User: The target is a CENP-V/GFA domain-containing protein from Rhodobacterales, possibly a single domain of it, and the binder is a nanobody.

Target sequence: MNSIVSGRCLCGASRYEFSNDVKFAIRCYCRDCQQISGGGHLPQIAVPSEAFSPRGNVKTYQTKSDAGNTVEVSFCGDCGSPLYKATSKMPDVKFLCAGSLAVDLVDEPFQKVFEDCRRVWDM

Starting nanobody: QVQLVESGGGLVQAGGSLRLSCAASGRSFDDYIMGWFRQAPGKERESVAAISSEGGLTHYADSVKGRFTISRDNSKNTVYLQMNSLKPEDTAVYYCAAEDVRTYYRSEEDLYWGQGTQVTVSS

This is the structural model for those sequences.
């Protein structure tokens, strides 16, 4: 069923479902995204907030971007897996952490952003 | 693993209504995205409707939008398709399908399928 898609954390306690209406996909190298992913970058897809439904033991950490926008990072309260994030700059979308998706929705490499922050050990 | 049994098909005159049911047995029903597909003679199987595991998101094929309603009752392990304003073009075998939200999957072979129920709409 390609019209409704799901994602989950490592342990399975937290998950989400959404309508397959991907607005765009990015691979973000900014320092915050490095810390969120625990790697050199964070691949993520943007989907409409109104067609997104999380469930399970989801916890949220709220912070501010450099521009002063509220950023909320949501992760599993049991295993810590990052799942999605939101920003007050773009309230109509959720940014899904691509590693949590049940299927691949975009069959091309994600557009790179903030490449000037890329670590020397990352691609 | 889940087993799916459809019922409620039959012969109906154009403009009439039918309600299909799909009873699920086996694993926890609330871990499945549920859908209805149909296949008319000589045509490829097509998606008709889908519903998220908790029922908050639905999707419909353009050809049935406004006439068909998918719903689910997780306490009864059952998904329904209410079909109103039926047309001869709706004649097909209707299949119930289940997708496990806990599993990373790569193909339609990861879906569970019912045996199908015939719907025939006469002029």
């Amino acid at each position: 069923m390609n019209s409704i898609v799901s994602g989950r954390c490592l342990c399975g306690a937290s998950r989400y479902e959404f309508s397959n209406d991907v607005k765009f996909a990015i691979r973000c190298y900014c320092r915050d995204c490095q810390q969120i992913s625990g790697g050199g970058h964070l691949p993520q897809i943007a989907v409409p907030s109104e067609a997104f439904s999380p469930r399970g033991n989801v916890k949220t950490y709220q912070t501010k971007s450099d521009a002063g926008n509220t950023v909320e990072v949501s992760f599993c309260g049991d295993c810590g897996s990052p799942l999605y994030k939101a920003t007050s700059k773009m309230p109509d979308v959720k940014f899904l952490c691509a590693g949590s998706l049940a299927v691949d929705l975009v069959d091309e490499p994600f557009q790179k952003v903030f490449e000037d922050c890329r670590r020397v050990w990352d691609m | 693993q889940v087993q799916l049994v459809e019922s409620g098909g039959g012969l109906v005159q154009a403009g009439g209504s039918l309600r299909l049911s799909c009873a699920a047995s086996g694993r926890s029903f609330d871990d499945y995205i549920m859908g209805w597909f149909r296949q008319a003679p000589g045509k490829e199987r097509e998606s008709v409707a889908a519903i998220s595991s908790e029922g908050g998101l639905t999707h419909y094929a353009d050809s049935v939008k406004g006439r068909f309603t998918i719903s689910r009752d997780n306490s009864k392990n059952t998904v329904y398709l209410q079909m109103n304003s039926l047309k001869p073009e709706d004649t097909a075998v209707y299949y119930c399908a289940a997708e496990d939200v806990r599993t990373y999957y790569r193909s339609e072979e990861d879906l569970y399928w019912g045996q199908g129920t015939q719907v025939t709409v006469s002029s």

Where is the site?

Model: It covers the target's N-terminus (M1 to I4), strand residues including S6, R8, R15, E17, F18 and R55, and loop residues such as A51, A102 and V103. Every structure and outcome here is computed, and none is measured. Numbering is sequential along each chain, with no antibody scheme. Each round makes substitutions in the binder's parent sequence, the best design so far, and is compared with it.

User: Is E54D/L57K predicted to be bad news for binding?

Model: Yes, very bad news, so the parent sequence stays. In CDR2, E54 forms a salt bridge with target R55, and L57 rests against target E17, F18 and A51. The variant has no reliable pose. A shorter acid or a charge replacing leucine could each be responsible.

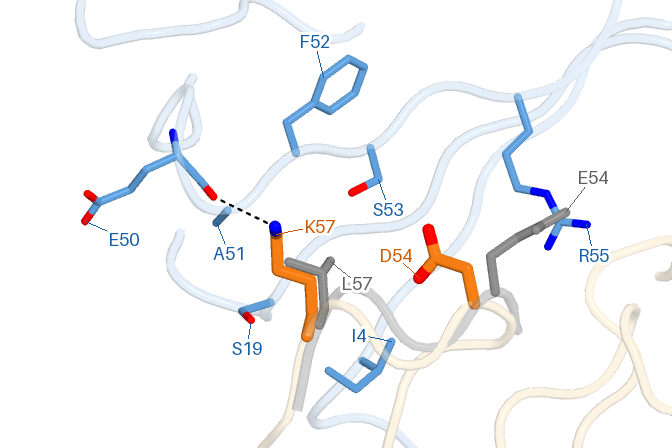
E54D/L57K near target A51 and R55, with old side chains gray, new ones orange and target residues blue. Throughout, dashed lines are the polar contacts of just the one model drawn; some don't hold up in repeat predictions, and the text doesn't count them.

User: Explain what G35S/Y104F does to predicted binding.

Model: It impairs binding and is dropped. G35 in CDR1 only grazes target M1, while Y104 in CDR3 lies against target A102. The variant adds a small side chain and removes a hydroxyl, but its placement is too uncertain to show which matters.

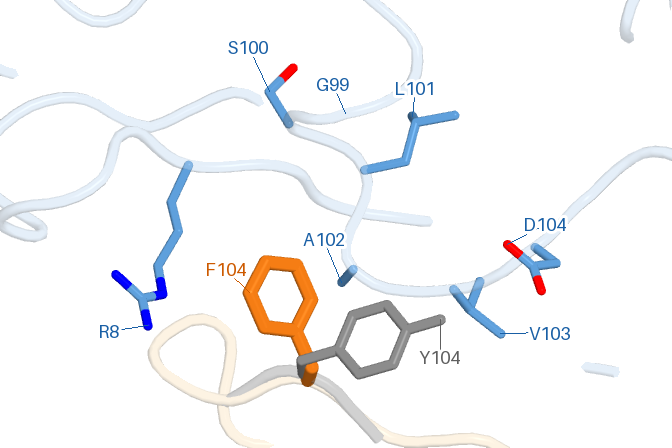
Y104F beside target R8, A102 and V103.

User: Is the S53T variant predicted to bind more tightly than the parent sequence?

Model: Yes, more tightly, and it becomes the parent sequence. The binder's S53, in CDR2, hydrogen bonds to target E17 and R55. Threonine gives up R55 but keeps both backbone and side-chain bonding to E17, and also packs against it. Its extra methyl probably improves the fit while preserving the useful hydroxyl.

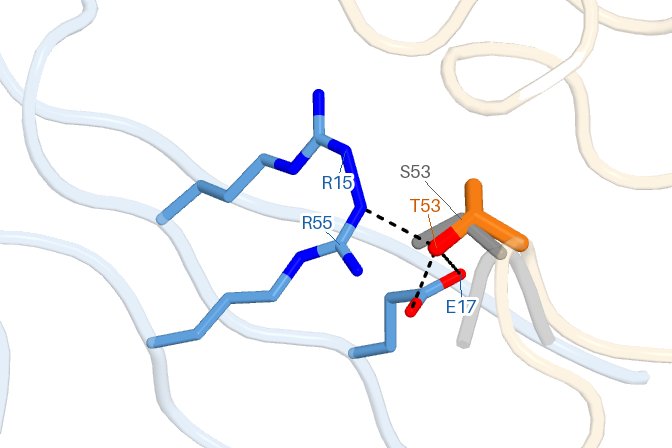
S53T with target R15, E17 and R55.

User: Is G56D/Y104D likely to strengthen binding?

Model: Yes, likely, and both carry forward. In CDR2, G56 has no lasting contact, whereas D56 hydrogen bonds to target S53 and pairs with target R55. The binder's Y104 trades contacts with target A102, V103 and D104 for an aspartate salt bridge to target R8. The backbone of binder T103 also bonds to that arginine, though D30 loses its backbone bond to target R15. Both new acids plausibly suit the target's arginines, but this round cannot divide the credit.

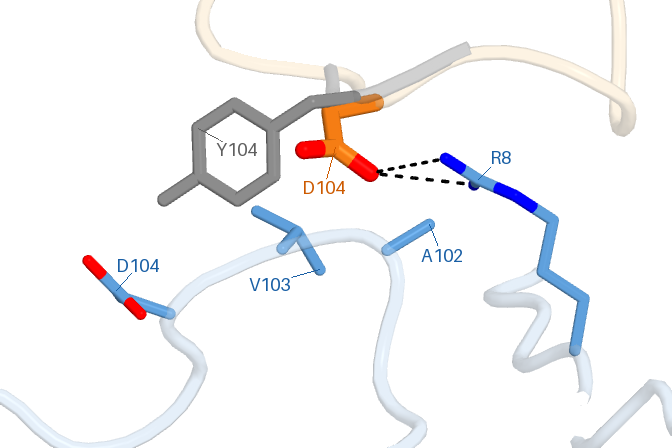
Y104D among target R8, A102, V103 and D104.

User: Is I51F/L111F expected to keep, gain or lose binding?

Model: It is likely to lose a great deal, so it is discarded. Position 51 in CDR2 only brushes target I4 either way. In CDR3, L111 packs against target M1, but F111 meets target N2 instead. Binder I33 and E99 also lose their contacts with M1, and D104 loses its bridge to target R8. The added bulk may displace the target's N-terminus.

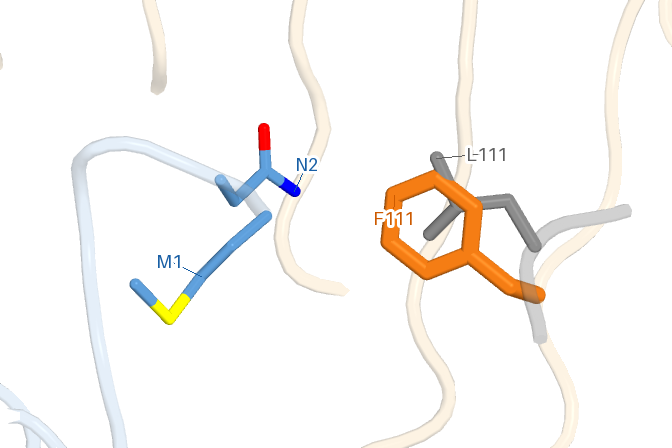
L111F next to target M1 and N2.

User: Up, down, or flat: predicted binding after M34R/T53S?

Model: Far down, and the parent sequence stands. M34 in CDR1 hardly reaches target M1, and arginine finds no stable partner. Serine at 53 regains the bond to target R55 but loses the packing on target E17, reversing an earlier gain. Arginine may also disturb the nanobody's core, where this position usually points.

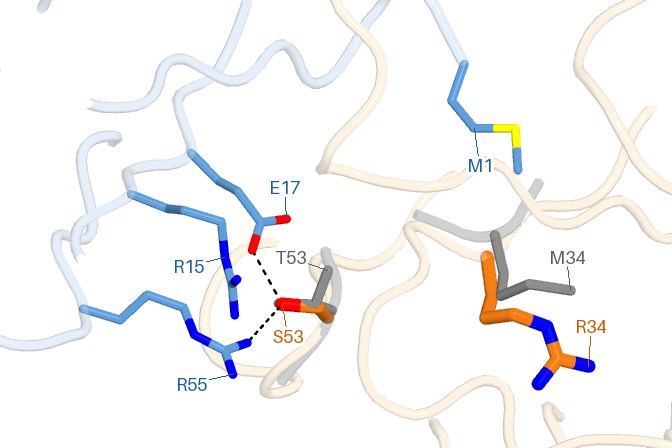
M34R/T53S with target M1, R15, E17 and R55.

User: Is D104E bad news for predicted binding?

Model: Yes, so aspartate stays. The binder's D104 forms a salt bridge with target R8, while glutamate merely skims target A102, and the T103 backbone loses its bond to R8 too. The charge is the same, so the extra methylene probably puts the carboxylate in the wrong place.

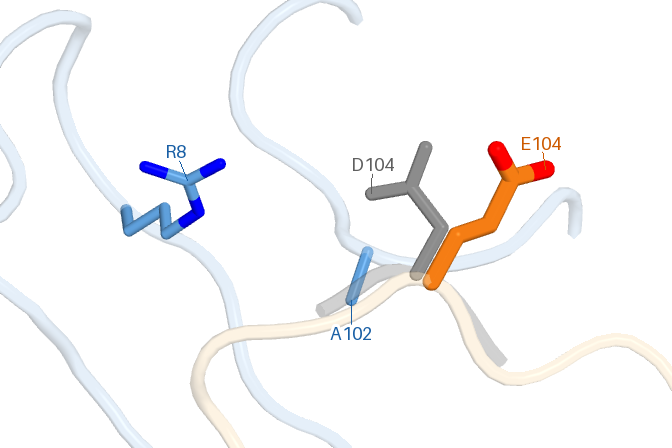
D104E beside target R8 and A102.

User: What does D104S do in the predictions?

Model: It impairs binding severely and is not kept. Serine replaces the salt bridge to target R8 with a backbone hydrogen bond. Binder V101 gains one there as well, but T103 loses its own, and Y105 loses contacts with target M1 and A102. Together with the glutamate result, this suggests that both charge and short reach matter at 104.

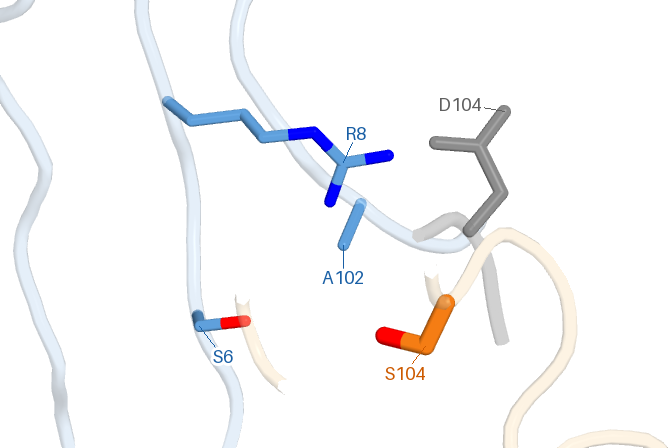
D104S near target S6, R8 and A102.

User: Does the A50N/E54Q variant bind more tightly in the model?

Model: Yes, and it is the new parent sequence. A50 in CDR2 only grazes the target's N-terminus, whereas asparagine packs against target M1 and hydrogen bonds to target S3. Glutamine at 54 gives up the salt bridge to target R55, and D56 loses its bridge too. Better contact with the N-terminus may outweigh those losses, although neither substitution appears alone.

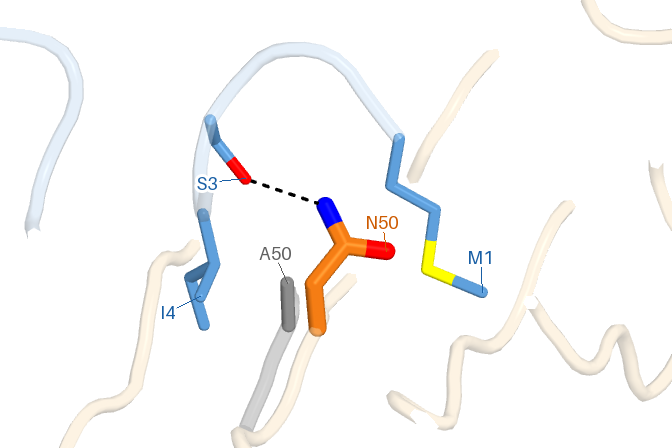
A50N with target M1, S3 and I4.

User: Is L57I/T103R likely to strengthen binding?

Model: No, it probably weakens it, and is set aside. Isoleucine at 57 keeps target E17 and F18 but exchanges target A51 for I4. Arginine at 103 loses threonine's backbone bond to target R8. Placing one arginine near another may be unfavorable, though the shifted CDR2 packing could also contribute.

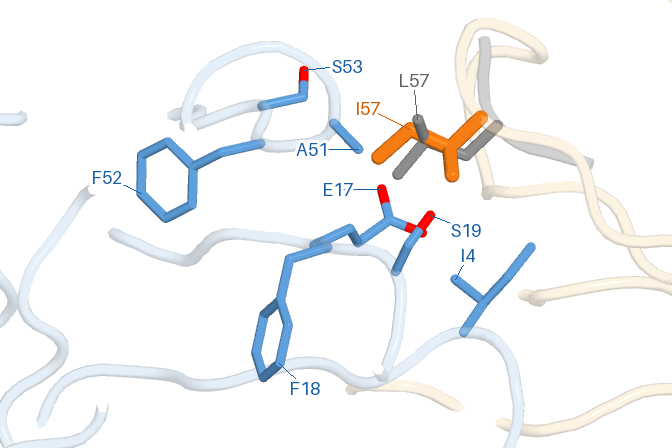
L57I among target I4, E17, F18 and A51.

User: Should D30S/Y105W keep, gain or lose binding?

Model: It is likely to lose heavily, leaving the parent sequence in place. D30 in CDR1 pairs with target R55 and bonds through its backbone to target R15; serine holds neither. Y105 in CDR3 hydrogen bonds to the backbone of target M1, packs against target M1 and V103, and makes a backbone-to-backbone bond with target A102. Tryptophan, larger and lacking the hydroxyl, only brushes A102. Either loss could be costly.

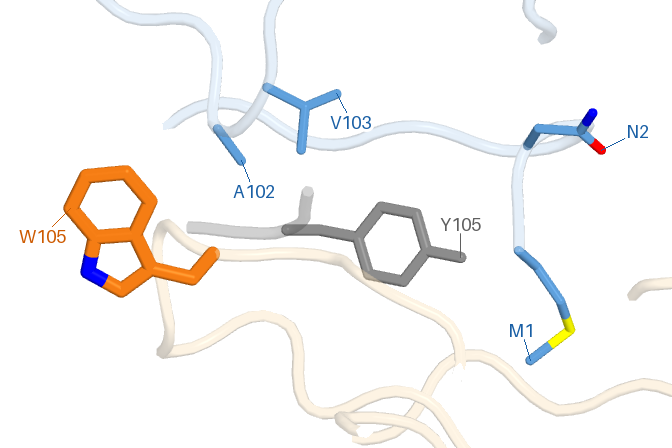
Y105W near target M1, A102 and V103.

User: Up, down, or flat: modelled binding after T103P?

Model: Sharply down, so threonine stays. The T103 backbone hydrogen bonds to target R8, and the proline variant has no dependable pose. Proline lacks a backbone NH and restricts the chain, so it may prevent CDR3 from taking the shape this contact needs.

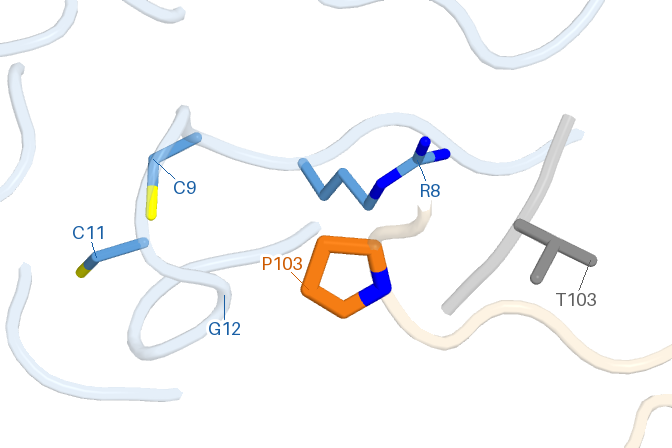
T103P laid onto the parent sequence's pose, near target R8, C9 and C11.

User: Is R102L expected to be bad news for binding?

Model: Yes, very, and it is dropped. This CDR3 position keeps its backbone bond to target R8, so its own contacts do not explain the result. Elsewhere, binder N50, T103 and Y105 lose hydrogen bonds to target S3, R8 and M1, respectively. Arginine may help by supporting the loop's shape.

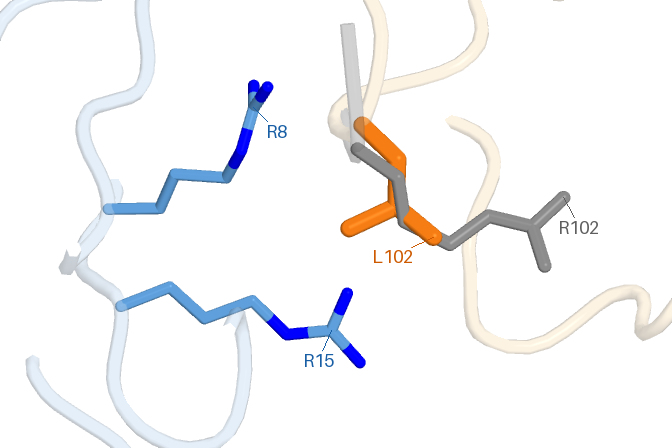
R102L with target R8 and R15.

User: Explain the predicted effect of T103R/Y105S.

Model: It impairs binding greatly, and the parent sequence is retained. R103 again lacks the backbone bond to target R8. Serine at 105 only skims target A102 and V103, losing tyrosine's hold on target M1. It has a hydroxyl, but presumably needs the ring's reach and surface. The two effects cannot be separated here.

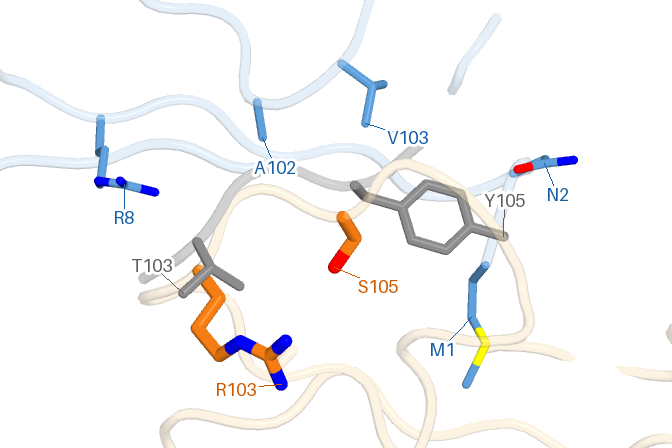
T103R/Y105S near target M1, R8, A102 and V103.

User: Is the N50Y/L57P variant predicted to bind more tightly?

Model: No, binding is predicted to be far weaker, so neither is kept. N50 contacts target M1 and S3, and L57 contacts target E17, F18 and A51, but the variant cannot be placed with confidence. Tyrosine might crowd the N-terminus, or proline might distort CDR2.

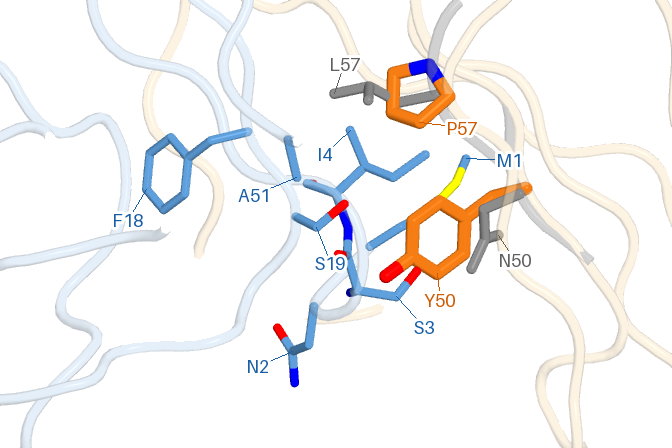
N50Y/L57P laid onto the parent sequence's pose, near target M1, S3, F18 and A51.

User: Is E99G/D104S likely to strengthen binding?

Model: No, it probably weakens it greatly, and is discarded. E99 in CDR3 hydrogen bonds to the backbone of target M1, a contact glycine loses, and binder F37 and N50 also let go of M1. Serine at 104 again forfeits the bridge to target R8. D104S is already very damaging alone in an earlier parent sequence, so the share due to E99G is uncertain.

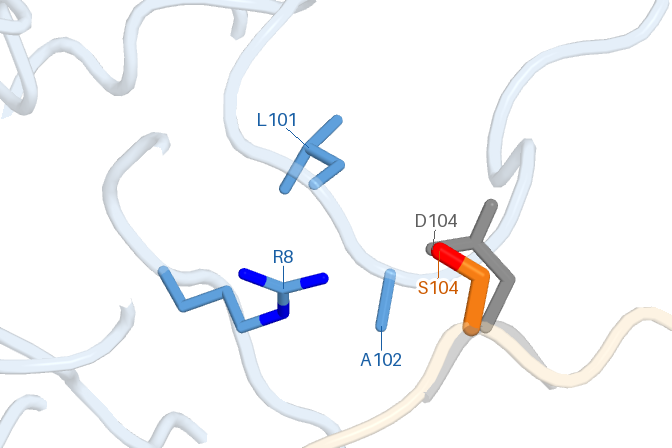
D104S with target R8, L101 and A102.

User: Is Q54E/L57F expected to keep, gain or lose binding?

Model: It is likely to lose much of it, and is not adopted. Q54 scarcely meets the target, while glutamate restores the salt bridges from both 54 and D56 to target R55. Phenylalanine at 57, however, leaves target E17 and F18 to lie against target A51, F52 and S53. The ring may fit poorly; in any case, the regained bridges do not rescue the pair.

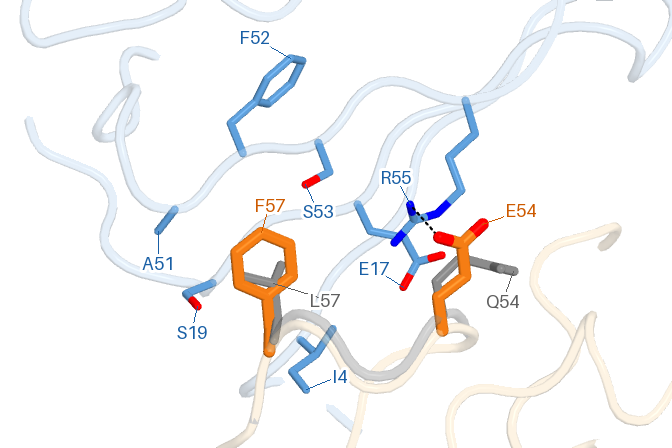
Q54E/L57F among target E17, A51, F52, S53 and R55.

User: Which design is best overall?

Model: The one carrying A50N/S53T/E54Q/G56D/Y104D. It is predicted to bind far better than the start, with a confidently modelled interface.

Final nanobody: QVQLVESGGGLVQAGGSLRLSCAASGRSFDDYIMGWFRQAPGKERESVANISTQGDLTHYADSVKGRFTISRDNSKNTVYLQMNSLKPEDTAVYYCAAEDVRTDYRSEEDLYWGQGTQVTVSS

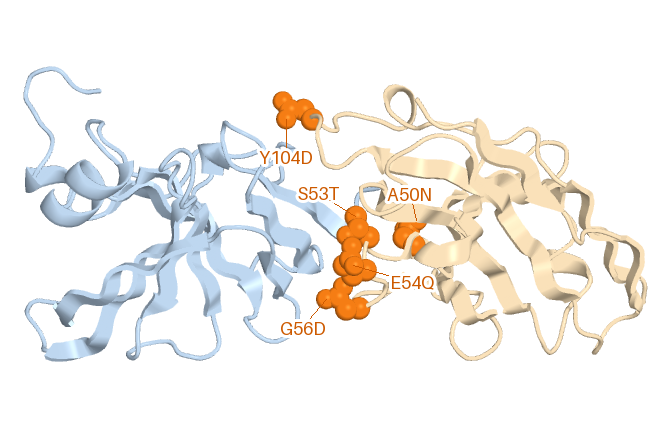
The whole final complex, with the target pale blue, the binder pale orange and side chains that differ from the start as orange spheres.

User: What does this target want from a binder?

Model: The predictions favor a close fit around target M1, supplied by binder I33, F37, N50, Y105 and L111, with E99 bonding to its backbone. At target R8, they favor a short acid at binder 104 and backbone hydrogen bonds from R102 and T103. Binder D30 and D31 provide acids for target R55 and R15. Around target E17, they favor threonine at 53 for its hydroxyl and packing, with leucine at 57 alongside and D56 bonding to target S53.

The clearest things to avoid, from single substitutions, are glutamate or serine at 104, proline at 103 and leucine at 102. Paired substitutions also argue, less directly, against replacing L57 or Y105, putting arginine at 103, or adding aromatic bulk at 50 or 111. More salt bridges are not automatically favored, since the best design does without those from 54 and 56 to target R55.